# Editing an antibody Fv against YfiO

The starting design was an antibody Fv with no well-defined position on its target, the outer membrane protein assembly complex subunit YfiO from Enterobacterales. All structures and changes in binding described here were computed, not measured.

Target sequence, possibly one domain of the protein: MPQSVLFFLKNRLAKYELSVAKFYTKRGAYVAVINRVEQMMRDYPDTEATREALVYMENAYKKLGLTQEADKVASLIAANPA

Starting design: VH: QVQLQESGAEVMKPGASVKISCKATGYTFLLFPIEWMKQRPGGGLEYIGEIQPAKGSTYYNEKFKGKATFTADTSSNTAYMQLSSLTSEDSAVYYCARDLFGLEYWGQGTTLTVSS VL: DIELTQSPATLSVTPGDSVSLSCRASQSIEAYLHWYQQKSHEPPRLLIKYAIIRQSGIPSRFSGSGSGTDFTLSINSVETEDFGMYFCGQSKSKTKTFGGGTKLEIK

Predicted starting complex, target first:
């Protein structure tokens, strides 16, 4: 399979996963947000959707009162600018 | 698939030094601290400390200051732990692990035996 | 250092039983408590992080609860692959510490 087709498919799958993380955020299901974004980091680490998903992960950690982990995610966001 | 591959088992004499390696593969997106743990036979886990590979900054459990020294080679994604002035109390399995969202990936362990 | 005390030291159960493992901290660690499983000759495997968050790939029969100083790992309907050692660990302090472990064994 050409690398350009593989890159396109990965980006589409990552965008789908981002939409799921957004859905869970709206429902206040913050553990589900974290789990979904962790999956994206494993399966689609070099996509724009995964970079955007980190913002939702940071928020989820804040909402759960896990401020040390939210700060770690904030550092990752800063290290991987758009 | 994140993988941490440690160097092989070591048999050492008292007073020697040993250097254990931990090669990380499967990630290029994120920077992770590498943590080191000790587990004696029948005993629990002890935290030795960590290294932040990008900065080279380290933290050591007070119990292991002077015993353990961490380094990292970012070009090869390999962390190292040197143990000095070995005694029989240093005989254990040593683990490296990656920490960002907990200690989610562990090396296979390096068994160190220190005997005369 | 923050001391973690696990109880009981050993649990002997039959597959299908439900069990609870306790971990108590010497001072508040808020939610910074993690649960690990370790089978013979293997590295620990992360099960639950931050007291309640199940790690990806961990079966739903595992769950965590508690905050502050008193934490519980629950296993609903123990399966044969669940036998082994269980450790708690805390990351509230810079010097991480672990409990002494609970051995889950077949009755």
């Amino acid at each position: 399979m050409p690398q350009s087709v593989l890159f396109f498919l990965k980006n589409r799958l990552a965008k789908y996963e981002l939409s799921v993380a957004k859905f869970y955020t709206k429902r206040g299901a913050y553990v589900a947000v974290i789990n979904r974004v962790e999956q994206m980091m494993r399966d689609y680490p070099d996509t724009e959707a995964t970079r955007e998903a980190l913002v939702y992960m940071e928020n989820a950690y804040k909402k759960l009162g896990l401020t040390q982990e939210a700060d770690k995610v904030a550092s990752l966001i800063a290290a991987n600018p758009a | 698939q994140v993988q941490l591959q440690e160097s092989g088992a070591e048999v050492m004499k008292p007073g020697a030094s040993v250097k254990i390696s931990c090669k990380a593969t499967g990630y290029t997106f994120l920077l992770f601290p590498i943590e080191w743990m000790k587990q004696r036979p029948g005993g629990g886990l002890e935290y030795i400390g960590e290294i932040q590979p990008a900065k080279g900054s380290t933290y050591y459990n007070e119990k292991f200051k002077g015993k353990a020294t961490f380094t990292a080679d970012t070009s090869s994604n390999t962390a190292y732990m040197q143990l000095s002035s070995l005694t029989s109390e240093d005989s254990a399995v040593y683990y490296c692990a990656r920490d960002l969202f907990g200690l989610e990936y562990w090396g296979q362990g390096t068994t160190l035996t220190v005997s005369s | 250092d923050i001391e973690l005390t696990q109880s009981p030291a050993t649990l002997s159960v039959t597959p299908g039983d439900s069990v609870s493992l306790s971990c108590r901290a010497s001072q508040s660690i808020e939610a910074y408590l993690h649960w690990y499983q370790q089978k013979s000759h293997e590295p620990p495997r992360l099960l639950i992080k931050y007291a309640i968050i199940r790690q990806s790939g961990i079966p739903s029969r595992f769950s965590g609860s508690g905050s502050g100083t008193d934490f519980t790992l629950s296993i609903n309907s123990v399966e044969t692959e669940d036998f082994g050692m269980y450790f708690c660990g805390q990351s509230k302090s810079k010097t991480k510490t672990f409990g002494g472990g609970t051995k889950l064994e077949i009755k």

Numbering runs sequentially along each chain, without an antibody scheme. Each variant was compared with the parent sequence, meaning the best design up to that point.

## Heavy-chain Leu30Trp + Leu31Ile + light-chain Tyr50Arg

The Leu30Trp + Leu31Ile + Tyr50Arg variant was predicted to bind more weakly than the parent sequence. It added bulk to CDR-H1 and positive charge to CDR-L2, but neither design docked reliably enough for contacts to explain the loss.

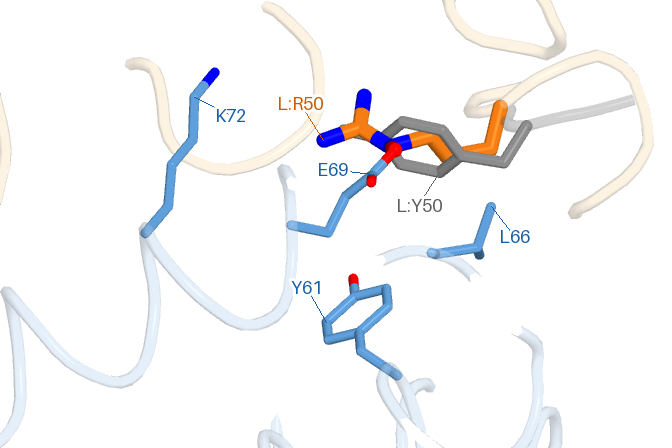
Light-chain Tyr50Arg is shown with the old side chain gray, the new one orange, and target Tyr61, Leu66, Glu69 and Lys72 blue. In every panel, a dashed line is a polar contact in that particular model; the text goes by what most predictions agree on, which may be fewer bonds.

## Heavy-chain Leu100Phe + Phe101Tyr

Leu100Phe + Phe101Tyr diminished modelled binding. An extra aromatic ring and a hydroxyl in CDR-H3 left the Fv's position unresolved.

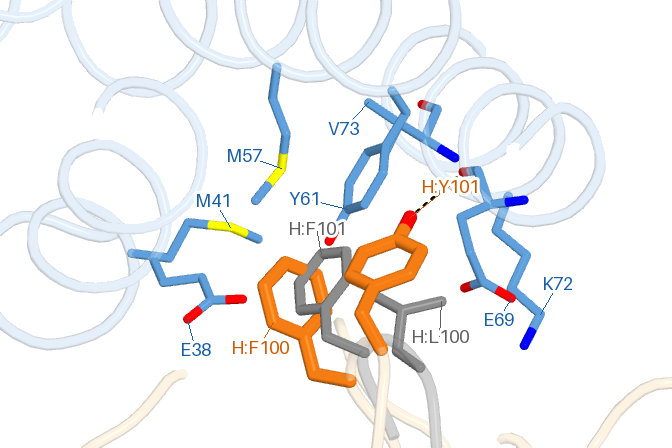
Heavy-chain Leu100Phe + Phe101Tyr is shown with target Glu38, Met41, Tyr61 and Lys72.

## Heavy-chain Leu100Trp + light-chain Lys92Ser

With Leu100Trp + Lys92Ser, predicted affinity was lower. Enlarging a CDR-H3 side chain while removing a CDR-L3 charge produced no dependable interface.

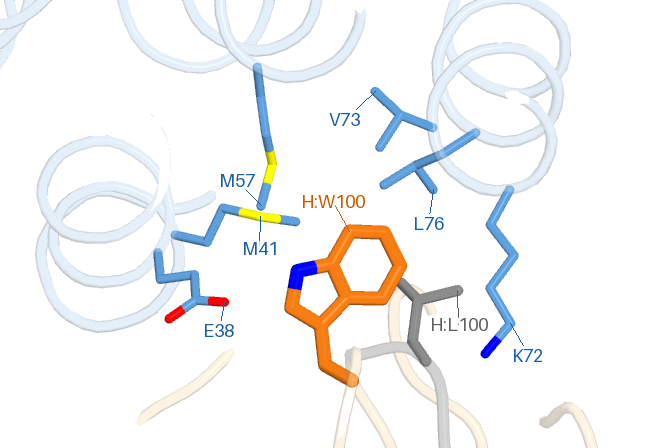
Heavy-chain Leu100Trp is shown with target Met41, Met57, Val73 and Leu76.

## Heavy-chain Tyr27Asp + Tyr105Leu

Computed binding went down with Tyr27Asp + Tyr105Leu. Tyrosines gave way to an acid in CDR-H1 and an aliphatic residue in CDR-H3, and docking remained uncertain.

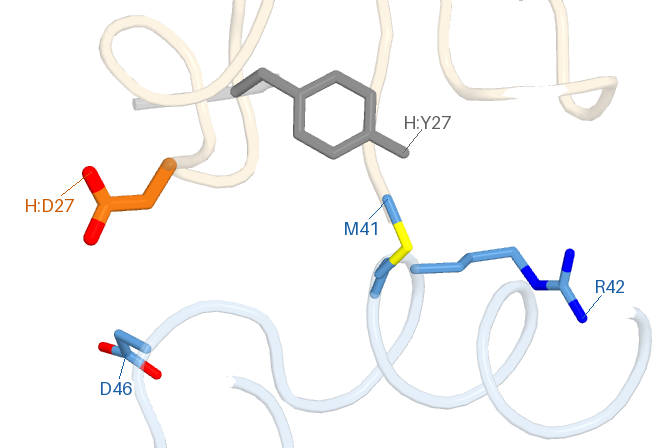
Heavy-chain Tyr27Asp is shown with target Met41, Arg42 and Asp46.

## Heavy-chain Leu30Asn + Phe101His

Leu30Asn + Phe101His was a setback for predicted binding. The edits made CDR-H1 and CDR-H3 more polar, but no trustworthy contacts emerged to account for the result.

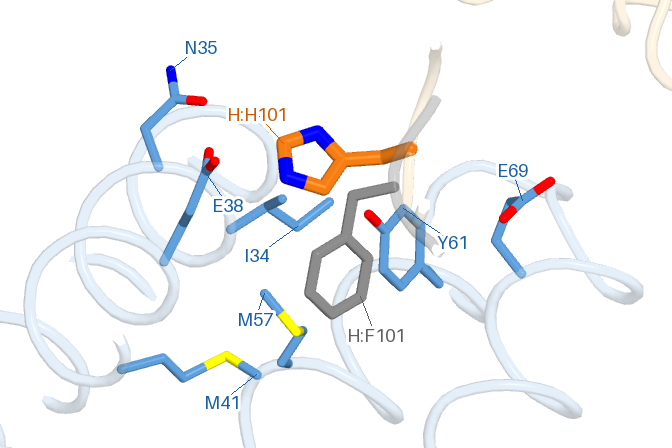
Heavy-chain Phe101His is shown with target Glu38, Met41, Met57 and Tyr61.

## Heavy-chain Phe29Arg + Leu30Ile

The Phe29Arg + Leu30Ile variant was expected to bind about as well as the parent sequence. Trading a ring for a charge in CDR-H1, and the adjacent leucine for its isomer, did not settle the Fv. The edits were not kept.

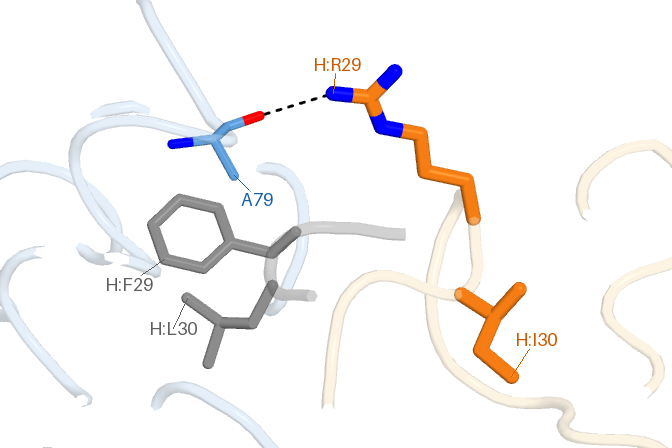
Heavy-chain Phe29Arg + Leu30Ile is shown with target Ala79, the old binder superimposed on the new pose.

## Heavy-chain Leu30Thr + Asp99Trp

Modelled binding was essentially unaffected by Leu30Thr + Asp99Trp. CDR-H1 gained a small polar residue and CDR-H3 exchanged an acid for an indole. Placement stayed ambiguous, and the parent sequence was retained.

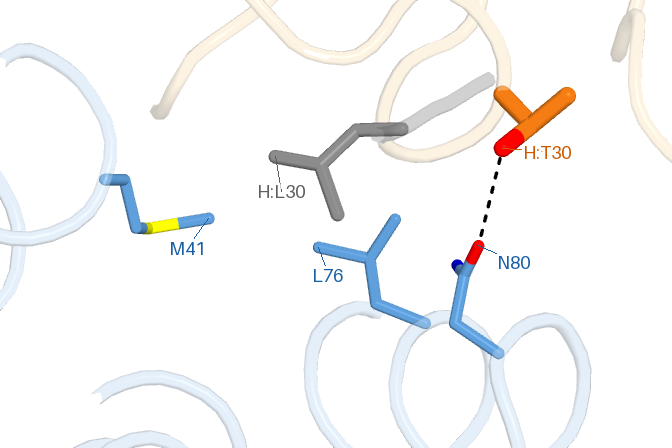
Heavy-chain Leu30Thr is shown with target Met41, Leu76 and Asn80.

## Heavy-chain Thr28Asp + light-chain Ile29Val + Thr95Ser

Thr28Asp + Ile29Val + Thr95Ser gave lower predicted affinity. It added an acid to CDR-H1 and trimmed side chains in CDR-L1 and CDR-L3. Without a reliable complex, the cause was unclear.

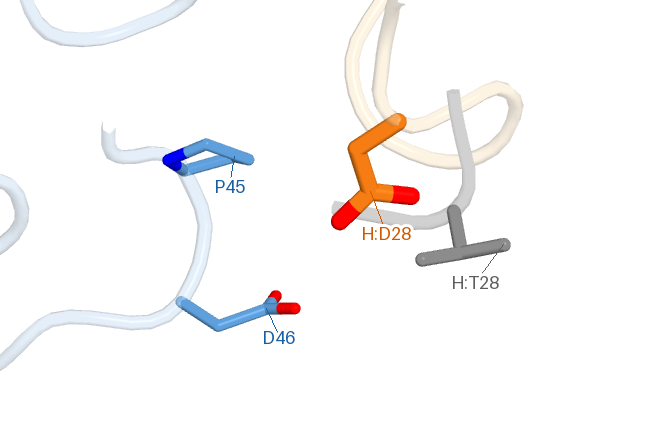
Heavy-chain Thr28Asp is shown with target Pro45 and Asp46.

## Light-chain Ser56His

Predicted binding went up with Ser56His, and the Fv now took a defined position. The new CDR-L2 histidine lay against target Arg42 and hydrogen-bonded to it. An imidazole reaches farther than a serine hydroxyl and offers arginine both a flat face and an acceptor nitrogen, which probably helped anchor the complex. This variant became the parent sequence.

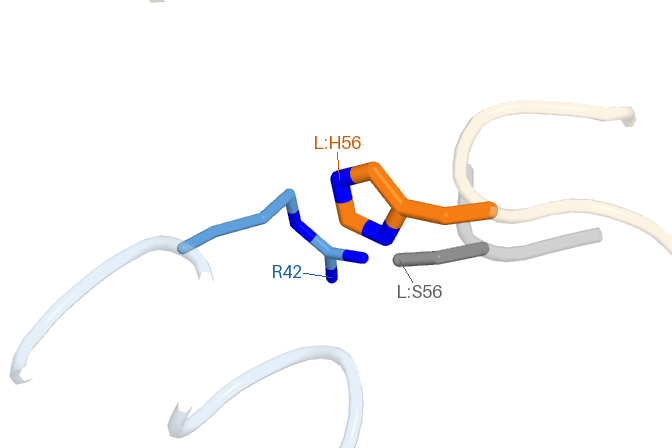
Light-chain Ser56His is shown with target Arg42.

## Heavy-chain Phe101Leu + light-chain Lys49Ala

Phe101Leu + Lys49Ala was a severe setback for computed binding. In the parent sequence, heavy-chain Phe101 nestled among target Met41, Met57, Tyr61 and Val73, while light-chain Lys49, a framework residue, formed a salt bridge with target Glu38. The variant no longer docked reliably. Alanine cannot form that bridge and leucine offers less surface, so either edit could have contributed.

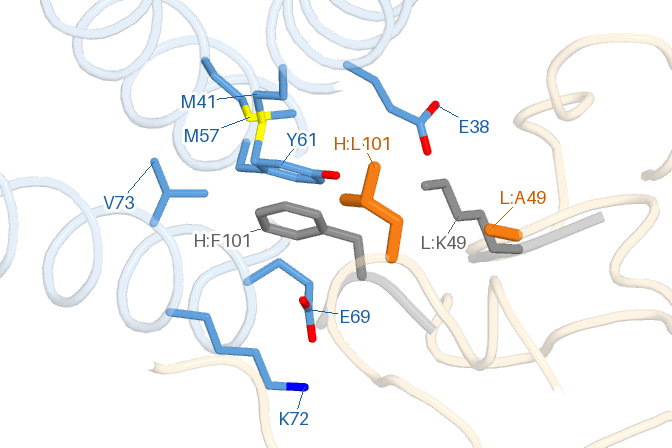
Heavy-chain Phe101Leu + light-chain Lys49Ala is shown with target Glu38, Met41, Met57, Tyr61 and Val73.

## Light-chain Tyr50Arg + Lys92Thr

The Tyr50Arg + Lys92Thr variant was predicted to bind far more weakly, and its placement became uncertain. Light-chain Tyr50 had rested against target Leu66 and Glu69, hydrogen-bonding to the latter, whereas light-chain Lys92 had only grazed target Gln68. Losing the tyrosine seemed the likelier cause, though this pair could not establish it.

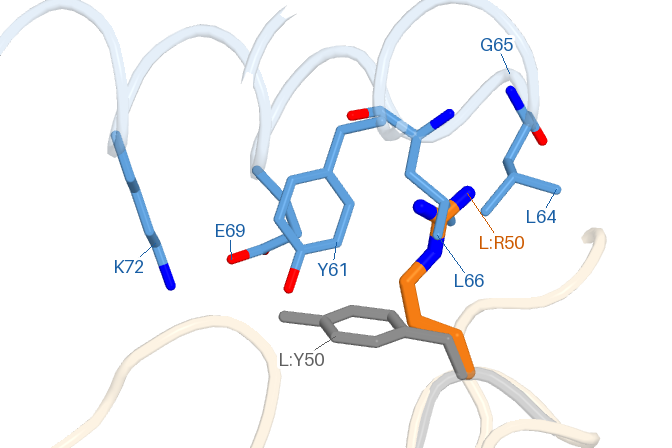
Light-chain Tyr50Arg, superimposed on the earlier design's pose, is shown with target Tyr61, Leu66 and Glu69.

## Heavy-chain Phe32Met + Glu104Arg + light-chain Ile53Val

Phe32Met + Glu104Arg + Ile53Val diminished predicted binding and left no clear docking position. Heavy-chain Glu104 in CDR-H3 had sat near the like charge of target Glu38, so arginine might have seemed suitable. However, the variant also shortened light-chain Ile53, which had contacted target Val31, and replaced heavy-chain Phe32, which had brushed target Leu76. These effects could not be separated.

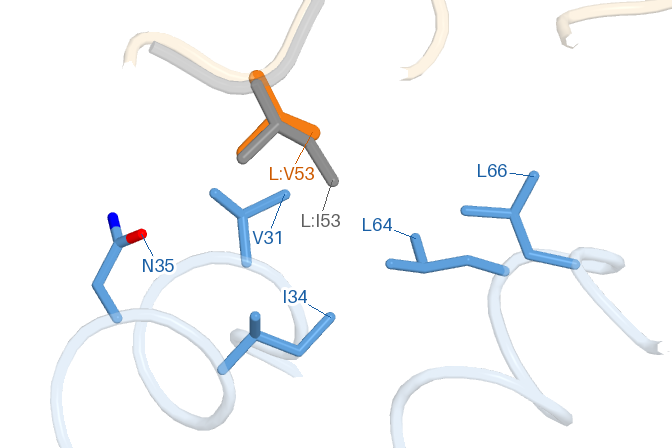
Light-chain Ile53Val, superimposed on the earlier design's pose, is shown with target Val31, Ile34 and Asn35.

## Heavy-chain Glu104Asp + light-chain Tyr32Arg

With Glu104Asp + Tyr32Arg, modelled affinity was higher. The shorter heavy-chain Asp104 made no persistent target contact, plausibly easing repulsion from target Glu38. In CDR-L1, arginine preserved the tyrosine's packing against target Leu66 and Gln68, and traded a hydrogen bond to the target Thr67 backbone for a salt bridge with target Glu69.

Elsewhere, heavy-chain Phe101 gained contact with target Lys72 and lost it with Met57, while heavy-chain Leu100 lost a backbone hydrogen bond to target Lys72. Better charge matching at either edited site may have driven the gain, and both edits were carried forward.

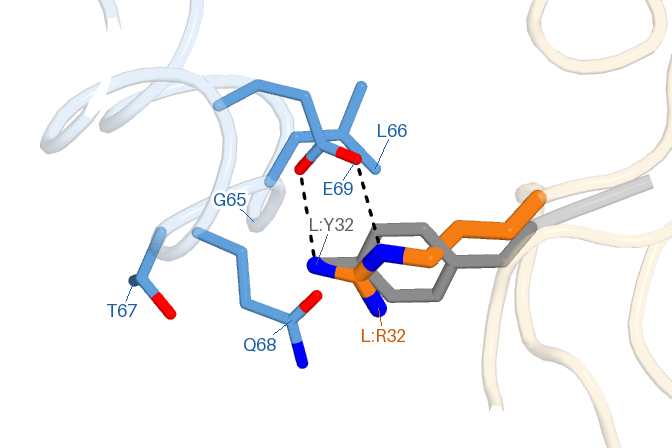
Light-chain Tyr32Arg is shown with target Leu66, Thr67, Gln68 and Glu69.

## Heavy-chain Phe101Pro + Leu103Met

Computed binding rose with Phe101Pro + Leu103Met. The proline retained contact with target Tyr61, Glu69 and Lys72 but, in this model, not Val73 or Leu76. Neither residue at heavy-chain position 103 engaged the target consistently.

New packing appeared between heavy-chain Leu31, Phe32 and Leu100 and target Ala79, Met41 and Glu38, respectively. Proline is compact and restricts the backbone, so it may have shaped CDR-H3 to let other residues approach, although an indirect effect of methionine was also possible. Both edits were kept.

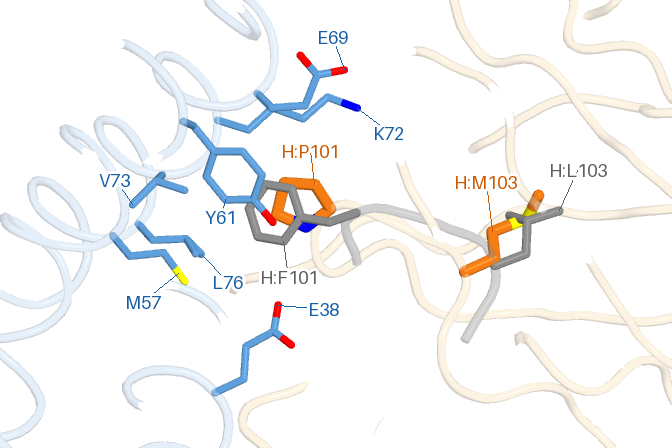
Heavy-chain Phe101Pro + Leu103Met is shown with target Tyr61, Glu69, Lys72, Val73 and Leu76.

## Light-chain Tyr50Arg

Introduced alone, Tyr50Arg was a large setback for predicted binding. The tyrosine had packed against target Leu66 and Glu69 and hydrogen-bonded to that glutamate; with arginine, the Fv lost its defined position. A nearby acid therefore did not guarantee that a positive charge would help. The site appeared to prefer a rigid ring with a polar tip to a flexible, strongly hydrated side chain.

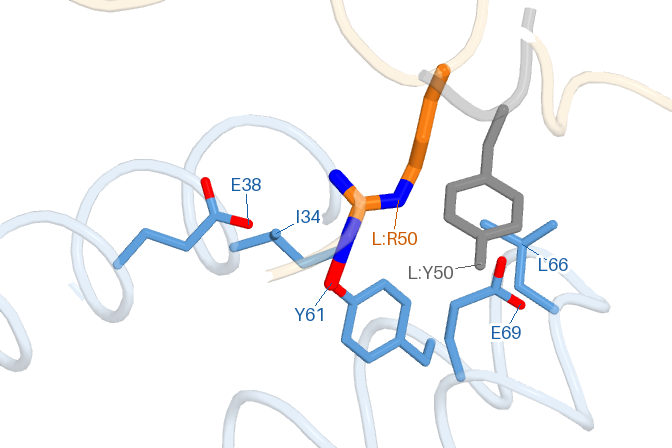
Light-chain Tyr50Arg is shown with target Tyr61, Leu66 and Glu69.

## Heavy-chain Leu30Tyr + Asp99Glu + light-chain Lys92Asn

The Leu30Tyr + Asp99Glu + Lys92Asn variant was predicted to bind far more tightly, and it became the parent sequence. Heavy-chain Tyr30 brushed target Ala79, where leucine had made no lasting contact. Heavy-chain Glu99 maintained the aspartate's salt bridge with target Lys72, and light-chain Asn92, like the lysine, only grazed target Gln68. Light-chain Lys49 lost a hydrogen bond to target Tyr61.

These modest shifts did not explain so large a gain. Glutamate's longer reach may have improved the bridge's geometry, but no edit was tested alone.

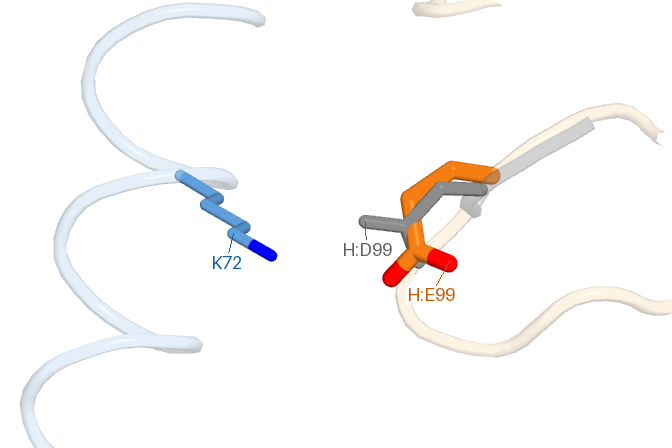
Heavy-chain Asp99Glu is shown with target Lys72.

## Heavy-chain Leu31Ser + Tyr105Asp + light-chain Tyr50Leu

Leu31Ser + Tyr105Asp + Tyr50Leu greatly diminished modelled binding. Heavy-chain Leu31 had packed against target Leu76 and Ala79, whereas serine merely skimmed them and Asn80. Heavy-chain Asp105 lost the tyrosine's faint contact with target Arg42. Light-chain Leu50 still met target Tyr61 and Glu69 but lost Leu66 and, lacking a hydroxyl, the hydrogen bond to Glu69.

Light-chain Arg32 and Ile52 also lost their packing against target Leu66 and Val31, respectively, and light-chain Lys96 approached the like charge of target Lys72. Together, these changes probably outweighed a new contact between heavy-chain Leu100 and target Met41.

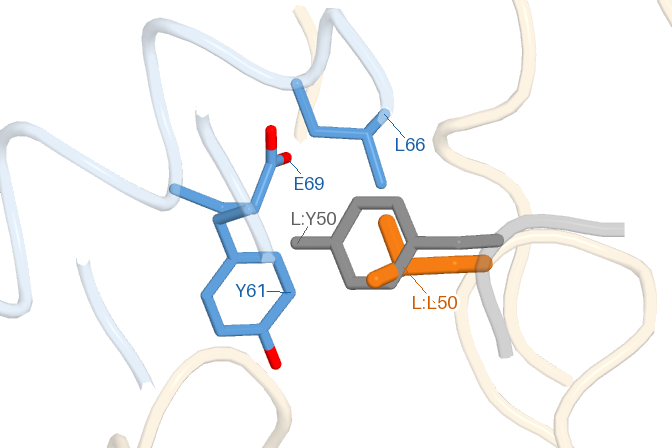
Light-chain Tyr50Leu is shown with target Tyr61, Leu66 and Glu69.

## The final design and what YfiO wants from a binder

The best design combined heavy-chain Leu30Tyr + Asp99Glu + Phe101Pro + Leu103Met + Glu104Asp with light-chain Tyr32Arg + Ser56His + Lys92Asn. It was predicted to bind far better than the starting design, through a well-defined interface on a mostly helical surface.

Final design: VH: QVQLQESGAEVMKPGASVKISCKATGYTFYLFPIEWMKQRPGGGLEYIGEIQPAKGSTYYNEKFKGKATFTADTSSNTAYMQLSSLTSEDSAVYYCARELPGMDYWGQGTTLTVSS VL: DIELTQSPATLSVTPGDSVSLSCRASQSIEARLHWYQQKSHEPPRLLIKYAIIRQHGIPSRFSGSGSGTDFTLSINSVETEDFGMYFCGQSNSKTKTFGGGTKLEIK

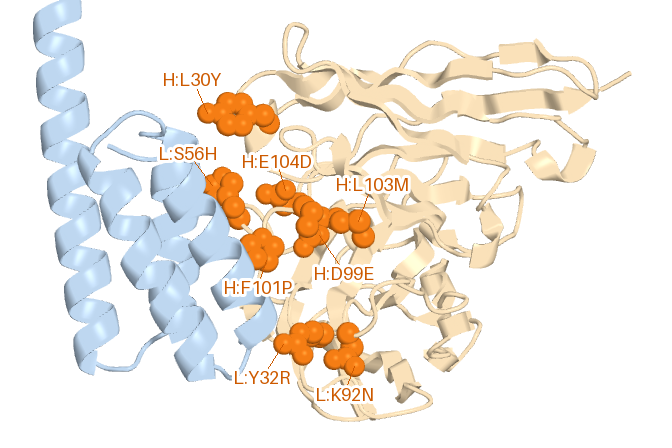
The final complex is shown with the target pale blue, the binder pale orange, and side chains that differ from the start as orange spheres.

The predictions favored a partner for each of several charged target residues: light-chain Lys49 for Glu38, light-chain Arg32 for Glu69, heavy-chain Glu99 for Lys72, and light-chain His56 for Arg42. The clearest evidence, from single edits, supported rings able both to pack and to hydrogen-bond: light-chain His56, and light-chain Tyr50 against target Tyr61, Leu66 and Glu69.

Around these, the models favored nonpolar side chains. Heavy-chain Leu31 and Phe32 covered target Met41, Leu76 and Ala79, while light-chain Ile52 and Ile53 covered target Val31. Heavy-chain Leu100 lay against target Glu38, and the compact heavy-chain Pro101 against target Tyr61, Glu69 and Val73.

The predictions argued most directly against arginine at light-chain position 50. Less certainly, because the edits came in groups, they discouraged leucine there, removing the charge of light-chain Lys49, making heavy-chain Leu31 small and polar, or placing like charges beside target Glu38 or Lys72.